The patch of OsmE that this antibody covers is mostly exposed beta strand, with valine, proline and tyrosine side chains to lean on and glutamates around the rim. The target is the osmotically inducible lipoprotein OsmE of Stutzerimonas nitrititolerans, and the binder is an Fv. Nothing here is measured in a lab: structures and outcomes alike come from computer prediction.

Target: MLKHAFIAIGLVTAVSGCASNSQNPLDRVTYRGEPLVKDVKHGMSQERVLALGGEPSSVTPRTARPGLCQEYVLYHDGHETPYYVTFDSSGHVDGKGFLTCAQMEENQR

Starting binder: VH: EVQLQQSGAELVKAGASVKLSCPASGLIITTRSMHWVKQRPEQGLEWIGRILPLIGVTKFDPKFQGKATITADTSSNTAYLQLSSLTSEDTAVYYCARVEKGTLGYWGQGTTLTVSS VL: DIQMTQSSSSFSVSLGDRVTITCKATEDIKSILAWYQQKPGSAPRLLISGASKLQTGVPSRFSGSGSGKDYTLSITSLQTEDVATYYCQQYRTPPWTFGGGTKLEIK

The two are predicted to dock like this:
Amino acid sequence: MLKHAFIAIGLVTAVSGCASNSQNPLDRVTYRGEPLVKDVKHGMSQERVLALGGEPSSVTPRTARPGLCQEYVLYHDGHETPYYVTFDSSGHVDGKGFLTCAQMEENQR
Amino acid sequence: EVQLQQSGAELVKAGASVKLSCPASGLIITTRSMHWVKQRPEQGLEWIGRILPLIGVTKFDPKFQGKATITADTSSNTAYLQLSSLTSEDTAVYYCARVEKGTLGYWGQGTTLTVSS
Amino acid sequence: DIQMTQSSSSFSVSLGDRVTITCKATEDIKSILAWYQQKPGSAPRLLISGASKLQTGVPSRFSGSGSGKDYTLSITSLQTEDVATYYCQQYRTPPWTFGGGTKLEIK
């Protein structure tokens, strides 16, 4: 009777330390009326996004893939919340969310 | 130390053009918008426009379209304001400012422009 | 364009006074409003952003409040160094616009 399970081939469980930045899920509710949150859609041009939102706090090159990241600060009751909009190499929106550009870039590595 | 060290006072004849400079030290302008503001005693503060230096995109108050041009040289870390076809209405102090968290947190000392006939 | 109105162009004030400066927008600016202090010969200094967030190094006797179209800057216990001109500014929608300013003068 065999009760011992030997792993004859060394199955290495790769432990990947995947750090990811998470968004506060309440921010989607808090900021739902903001043009950057409600009106920015995938595929929208950078020019259109600049017309919809306030002034970005920064515009930076992306590092994980080609394109740009525009970072904004959203305000509610004296609180500041970062919000990013990313563009592909053709200048069209391919992402948005309640993180800094740096935090978003960390998630894509 | 963070500074926007604007160019010195200018005396320029009506009809000419002038280019004002705003070199930055202790901060990088490449990724932040750079703004220009006009001040006359009777008119207060008037936003002229801004540039996003990384991508070269500008935006202006409509009343400065055709009057003002805003450029940036990221290699010299300097923003510029050019004013054309000068008149006495252009006599003012001109400030450059850099956005910090969505608002004008860093200001240059201002450049006085005097337009003579 | 959003117009910003400061109803008083000047106030005569005494040291120790509580001073309230008002600012009205022509449309809802969602508290995306800044207050600046300017002394003669100097650039404006940012005091308050987001209608109520006091900037680093600004004395706690300054405060901002308001929402929608109506905003105030308050100074409690006025000091000599607070004698200046104060501007509100909306930064919700370009073109960014300033109020006409309110100058504080000692009686």
């Amino acid at each position: 009777m065999l009760k011992h399970a030997f792993i004859a081939i060394g199955l290495v469980t790769a432990v990947s330390g995947c750090a990811s930045n998470s968004q506060n899920p309440l921010d989607r509710v808090t900021y739902r009326g903001e043009p950057l949150v409600k009106d920015v859609k995938h595929g929208m041009s950078q020019e259109r996004v600049l017309a919809l939102g306030g002034e970005p706090s920064s515009v930076t090159p992306r590092t994980a893939r080609p394109g740009l990241c525009q970072e904004y600060v959203l305000y509610h009751d004296g609180h500041e919340t970062p919000y990013y909009v990313t563009f592909d190499s053709s200048g069209h929106v391919d992402g948005k969310g309640f993180l800094t550009c740096a935090q978003m870039e960390e998630n894509q590595r | 130390e963070v500074q926007l060290q604007q160019s010195g006072a200018e005396l320029v004849k009506a009809g000419a053009s002038v280019k004002l400079s705003c070199p930055a030290s202790g901060l990088i302008i490449t990724t932040r918008s750079m703004h220009w503001v006009k001040q006359r005693p009777e008119q207060g503060l008037e936003w002229i426009g801004r540039i996003l230096p990384l991508i070269g995109v500008t935006k202006f108050d409509p009343k400065f379209q055709g009057k003002a041009t805003i450029t940036a040289d990221t290699s010299s870390n300097t923003a510029y304001l050019q004013l054309s076809s000068l008149t006495s209405e252009d006599t003012a102090v001109y400030y450059c400012a850099r956005v910090e968290k969505g608002t004008l947190g860093y200001w240059g000392q201002g450049t006085t422009l005097t337009v003579s006939s | 364009d959003i117009q910003m109105t400061q109803s008083s162009s000047s106030f005569s004030v005494s040291l120790g006074d509580r001073v309230t400066i008002t600012c009205k927008a022509t449309e809802d600016i969602k508290s995306i409003l800044a207050w600046y202090q300017q002394k003669p010969g100097s650039a404006p200094r940012l005091l308050i952003s987001g209608a109520s967030k006091l900037q680093t190094g600004v004395p706690s006797r300054f405060s901002g409040s308001g929402s929608g179209k109506d905003y105030t800057l308050s100074i409690t216990s006025l000091q000599t160094e607070d004698v200046a001109t104060y501007y509100c500014q909306q930064y919700r929608t370009p073109p960014w616009t300033f109020g006409g300013g309110t100058k504080l003068e000692i009686k």

Binder residues are marked HC (heavy chain) or LC (light chain) and numbered sequentially along each chain. Unmarked residues belong to the target.

At the outset, HC Thr31 in CDR-H1 makes a backbone hydrogen bond with Val59, while HC Leu52 and Leu54 in CDR-H2 cover the stretch from Pro56 to Pro61. HC Arg50 forms a salt bridge with Glu55, and LC Lys53 with Glu80. This is the first working design, the best so far, against which each new design is compared.

Swap in HC G102R + LC R92G and the binder is predicted to bind much like the working design, which stays. In CDR-H3, HC Gly102 only grazes Ser57 and Tyr75, whereas arginine reaches Val73 and hydrogen-bonds to its backbone. LC position 92 has no steady contact either way. The added bond brings no evident net gain.

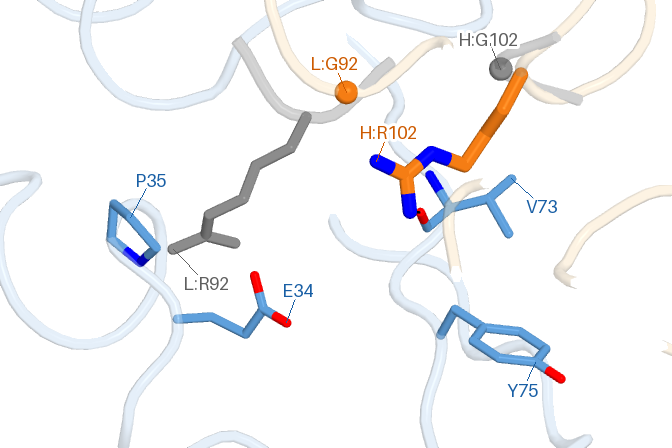
HC G102R + LC R92G near Val73, Tyr75 and Glu34, with old side chains gray, new ones orange and target residues blue. Here and below, any dashes link polar atoms that lie close in one sampled model; only those that persist from model to model count as bonds in the text.

With HC T31H + L52E + I55L, the modelled hold on the target is far looser. No reliable pose emerges, so the new contacts are unknown. One plausible cost is putting a charge where HC Leu52 lies against nonpolar Pro56 and Val59.

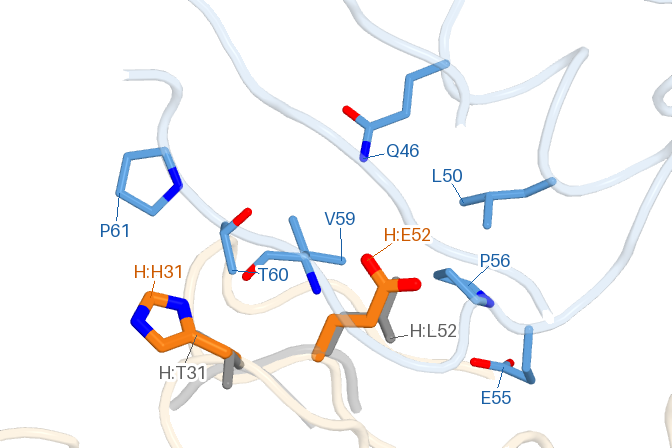
HC T31H + L52E beside Pro56, Val59 and Thr60.

HC T31R + R32G + K101D is predicted to reduce affinity sharply. HC Arg31 keeps the backbone bond to Val59 but loses threonine's packing, and HC Gly32, like the arginine before it, hardly makes contact. HC Lys101 had a hydrogen bond involving backbone with Tyr75; the aspartate instead sits near Glu80, where the like charges probably repel.

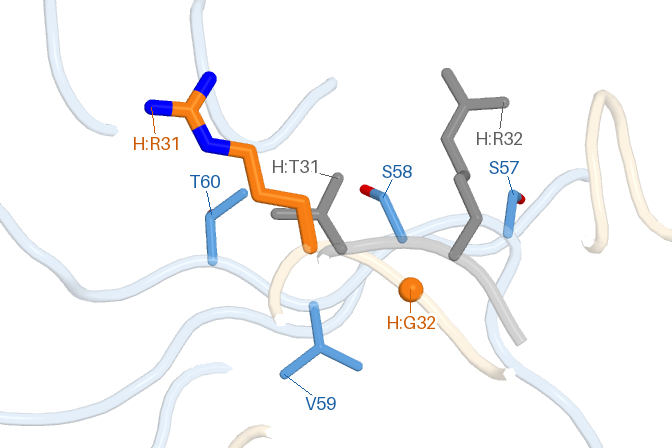
HC T31R + R32G along Ser57 to Thr60.

Computationally, HC T31K + R32K + G102D binds less well than the working design. HC Lys32 gains a bond to the Ser57 backbone, and HC Asp102 one to Tyr75. But HC position 31 again loses its packing, and another acid lands near Glu80, which may outweigh those gains.

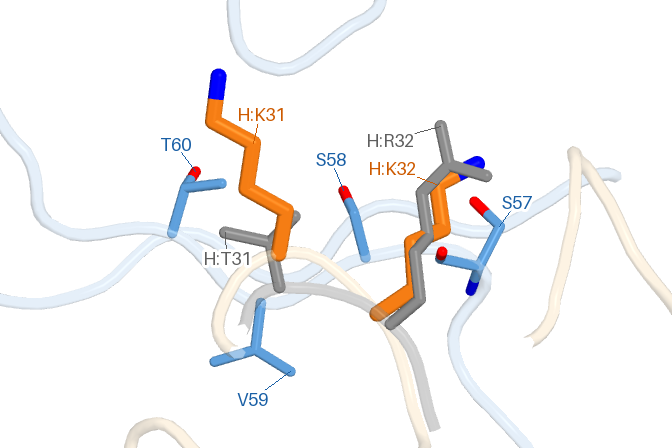
HC T31K + R32K along Ser57 to Thr60.

Introducing HC I55F + G102N greatly lowers predicted affinity. Both positions go from glancing contact to real engagement: phenylalanine with Val59 and Leu68, asparagine through hydrogen bonds to Ser57 and the Val73 backbone. However, the pose shifts, taking HC Leu52 off Pro56 and HC Leu54 off Val59 and Thr60. The new contacts seem a poor trade for that packing.

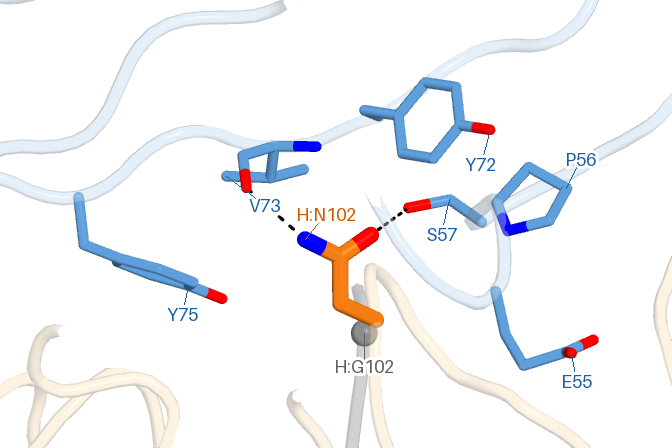
HC G102N near Ser57 and Val73.

Swap in HC S33T + L52P + I55L and the expected result is a far weaker binder, with no trustworthy pose to explain why. HC Ser33 and Ile55 had little contact to lose. Proline at HC position 52 removes a well-placed leucine and could distort CDR-H2.

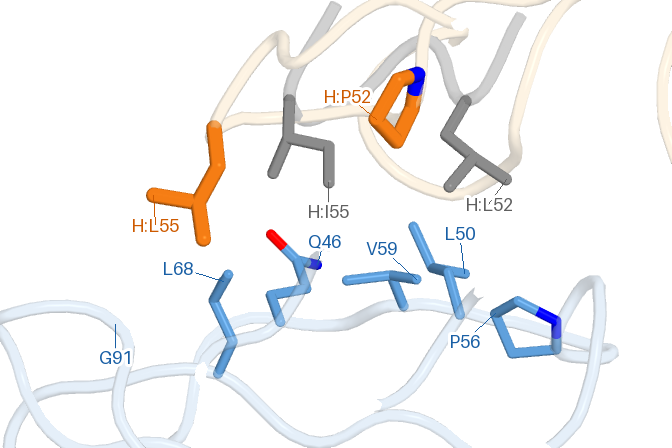
HC I55L + L52P near Pro56, Val59 and Leu68.

With HC T31Y + L54F, the predicted hold is about as firm as before, and the working design stands. Both rings preserve the old contacts and extend them, tyrosine to Pro61 and phenylalanine to Leu68, while LC Arg92 gains a salt bridge to Glu34. This end of the site appears to accept bulk without rewarding it.

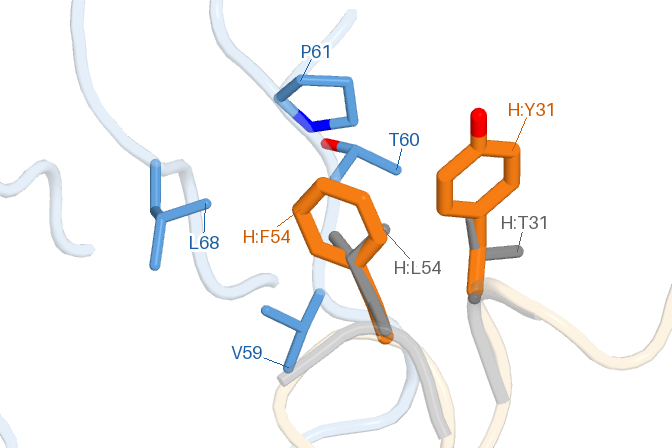
HC T31Y + L54F against Val59, Thr60, Pro61 and Leu68.

HC T31V + R32I + L52V is predicted to reduce affinity. The binder adopts a different pose, with HC Val31 against Gln46, Leu50, Val59 and Gln70, and HC Ile32 against Glu55, Ser58 and Val59. The backbone bond to Val59 is gone, and the shorter HC Val52 only brushes Leu50 and Glu55. Extra nonpolar contact apparently cannot make up for the original fit.

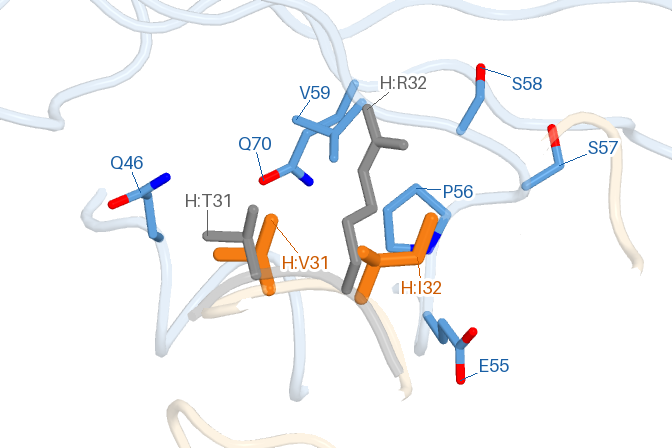
HC T31V + R32I near Gln46, Ser58 and Val59, with the old binder laid onto the new pose.

Computationally, LC S49N + P94R binds more favorably, and it becomes the working design. Framework position LC 49 remains at the fringe of Glu80. In CDR-L3, a proline that scarcely met Glu55 gives way to an arginine that lies along it, forms a salt bridge and hydrogen-bonds to the backbones of Leu50 and Gly54. That makes arginine the likelier contributor, although it is not tested alone.

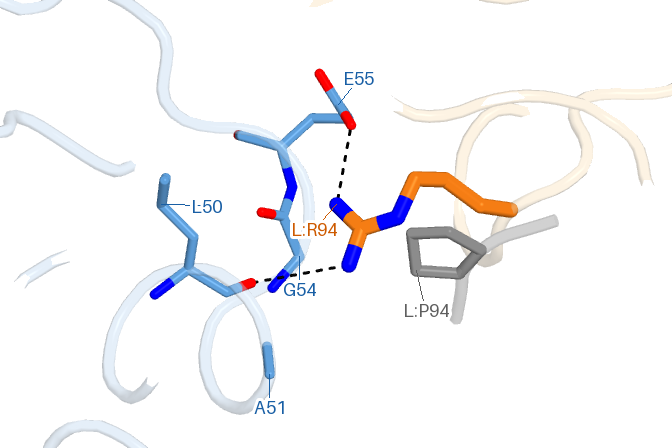
LC P94R beside Leu50, Gly54 and Glu55.

Introducing HC L52M + V57R + LC R94E lowers predicted affinity steeply. HC Arg57, replacing a barely engaged valine, finds a salt bridge with Glu47, but HC Met52 loses leucine's contact with Val59. LC Glu94 gives up arginine's bonds and faces Glu55 with the same charge, a likely penalty.

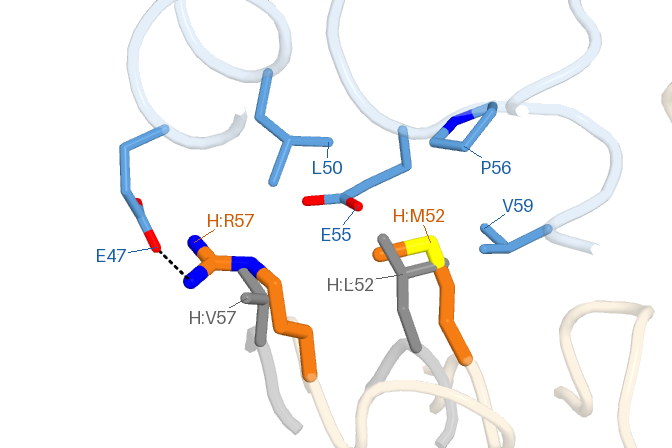
HC L52M + V57R near Glu47, Leu50, Pro56 and Val59.

Swap in HC T31N + R50N + L54M and the binder is predicted to be much weaker. HC Met54 matches leucine's contacts, while HC Asn31 keeps the backbone bond but no longer packs against Val59. HC Asn50 offers Glu55 a hydrogen bond in place of a salt bridge, and HC Leu52 slips off Leu50 and Val59. Losing the charge pair may loosen its surroundings too.

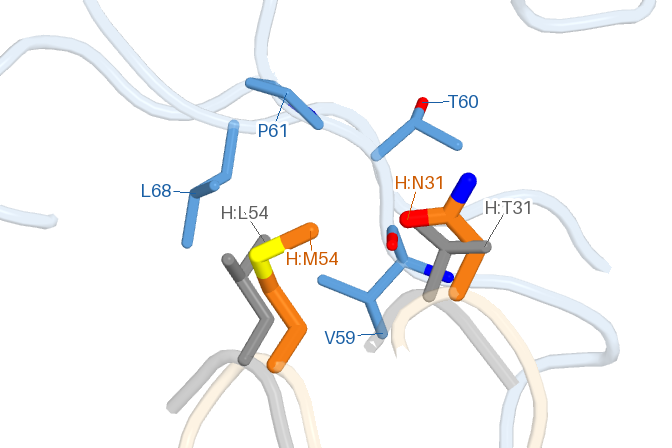
HC L54M + T31N near Val59, Thr60, Pro61 and Leu68.

With HC R32Q + R50K + LC R94Y, the modelled hold is far looser, and no dependable pose is found. The design replaces an arginine resting on Ser58 and both arginines paired with Glu55. Lysine keeps the charge at HC position 50, but may lack the necessary reach or geometry.

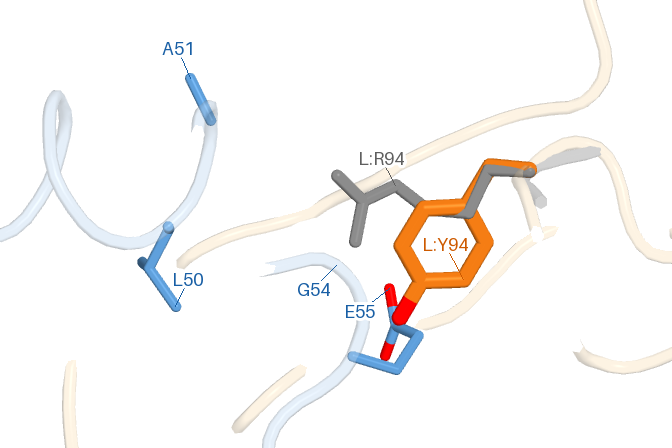
LC R94Y near Leu50, Gly54 and Glu55, with the variant laid onto the earlier design's pose.

HC R32N + LC I32Y + R94L is predicted to enhance affinity and takes over as the working design. In CDR-L1, tyrosine keeps isoleucine's packing on Tyr75 and adds a hydrogen bond to the Val73 backbone. LC Leu94 still rests on Glu55, so arginine's salt bridge here is evidently dispensable. HC Asn32 contacts Ser58 less than arginine did, yet HC Ser33 and Gly102 now bond to Ser57 through their backbones, and HC Val99 packs against it. Closer seating on the strand may explain the gain, though no single replacement can claim it.

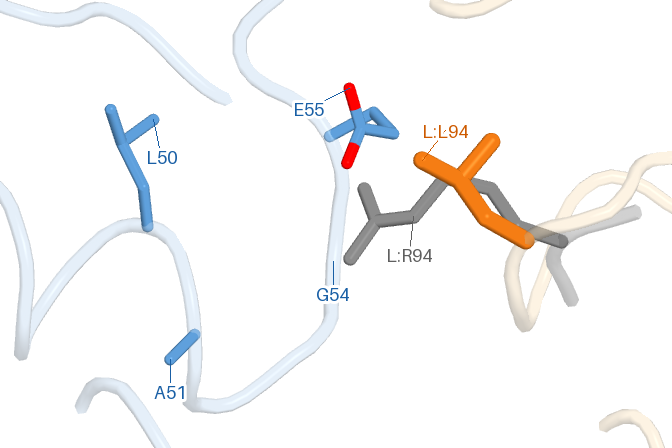
LC R94L beside Leu50, Gly54 and Glu55.

Computationally, HC T31R + N32D + L54I binds far less well. HC Arg31 and Ile54 retain their predecessors' contacts, with isoleucine also reaching Leu68. HC Asp32 loses even asparagine's light touch, and the backbone bond between HC Ser33 and Ser57 disappears. That loss may matter, but the contacts hardly explain so large a drop.

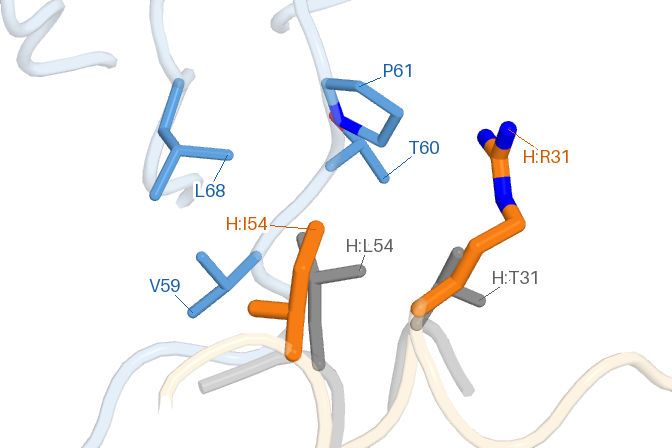
HC L54I + T31R near Val59, Thr60, Pro61 and Leu68.

Introducing HC V57S + LC S31D + N49K raises predicted affinity, making this the working design. HC Ser57 and LC Asp31 stay peripheral, like the residues they replace. LC Asn49, by now hydrogen-bonded to Tyr75 and Glu80, gives way to a lysine that forms a salt bridge with Glu80, and HC Lys101 gains one with Glu71. Better charge matching along the acidic rim is a reasonable explanation.

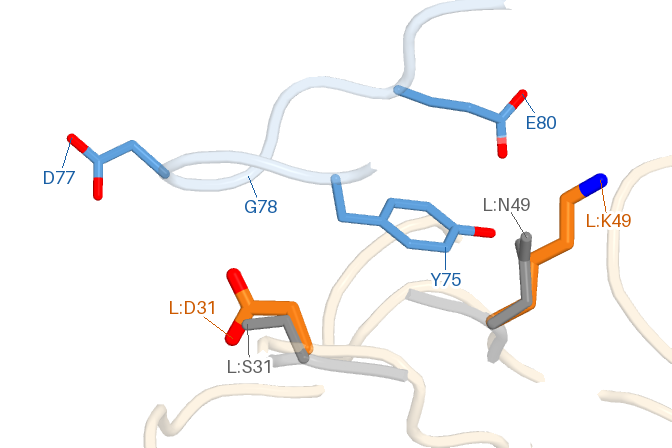
LC N49K + S31D near Tyr75, Asp77, Gly78 and Glu80.

Swap in HC V99P + LC L94F and the binder is expected to be far weaker. Phenylalanine rests on Glu55 as leucine did, but proline loses valine's contact with Ser57. Despite new hydrogen bonds from HC Asn32 and Ser33, the backbone pairing of HC Ser33 with Ser57 breaks, HC Leu52 leaves Val59, and LC Lys53 loses its salt bridge to Glu80. The damage seems to spread well beyond the replaced residues.

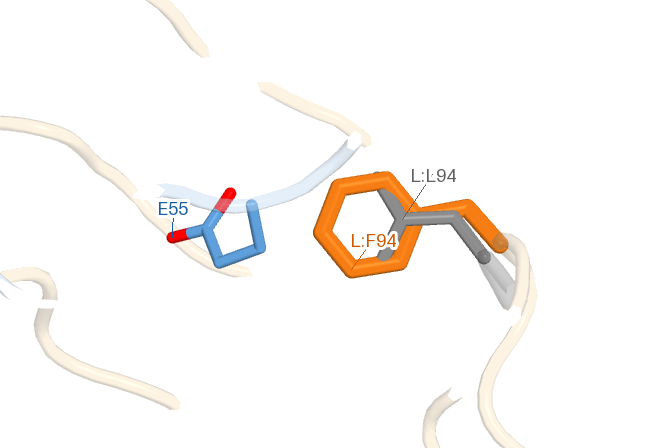
LC L94F against Glu55.

The best design overall is therefore the one completed by HC V57S + LC S31D + N49K. It differs from the start by HC R32N + V57S + LC S31D + I32Y + S49K + P94L, has a confidently modelled interface and is predicted to bind far better.

Final binder: VH: EVQLQQSGAELVKAGASVKLSCPASGLIITTNSMHWVKQRPEQGLEWIGRILPLIGSTKFDPKFQGKATITADTSSNTAYLQLSSLTSEDTAVYYCARVEKGTLGYWGQGTTLTVSS VL: DIQMTQSSSSFSVSLGDRVTITCKATEDIKDYLAWYQQKPGSAPRLLIKGASKLQTGVPSRFSGSGSGKDYTLSITSLQTEDVATYYCQQYRTLPWTFGGGTKLEIK

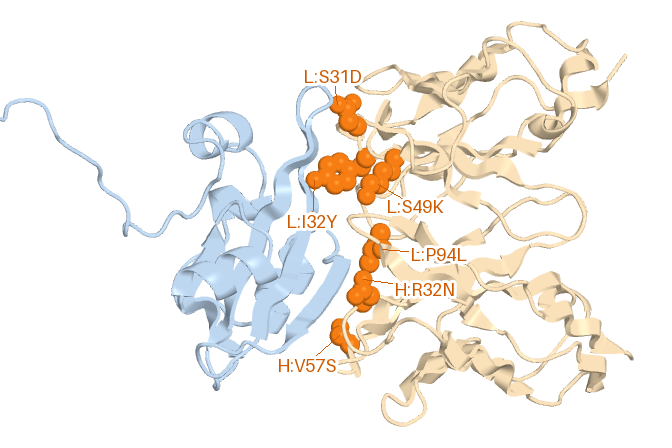
The final complex, with the target pale blue, the binder pale orange and side chains that differ from the start as orange spheres.

For this target, the predictions favor a binder that lies close along the exposed strand. HC Thr31 and Ser33 pair with the backbones of Val59 and Ser57, supported by HC Val99 and Gly102. Leucines at HC positions 52 and 54 cover Leu50, Pro56 and Val59 through Pro61. Every design that replaces HC Leu52 fares worse, whereas aromatic rings at HC positions 31 and 54 are tolerated together. Tyr75 suits tyrosines at LC positions 32 and 91, which offer both packing and hydrogen bonds.

Around the rim, the predictions favor positive partners: HC Arg50 for Glu55, HC Lys101 for Glu71, LC Lys49 and Lys53 for Glu80, and LC Arg92 for Glu34. Beside Glu55, LC Trp96 supplies packing, and LC position 94 accepts leucine or arginine, while aromatics there appear only in weaker designs. Since the replacements come in groups, individual blame remains an inference. The patterns to avoid are acids facing Glu55 or Glu80, prolines at HC positions 52 and 99, loss of HC Arg50, and new contacts that pull the binder off the strand.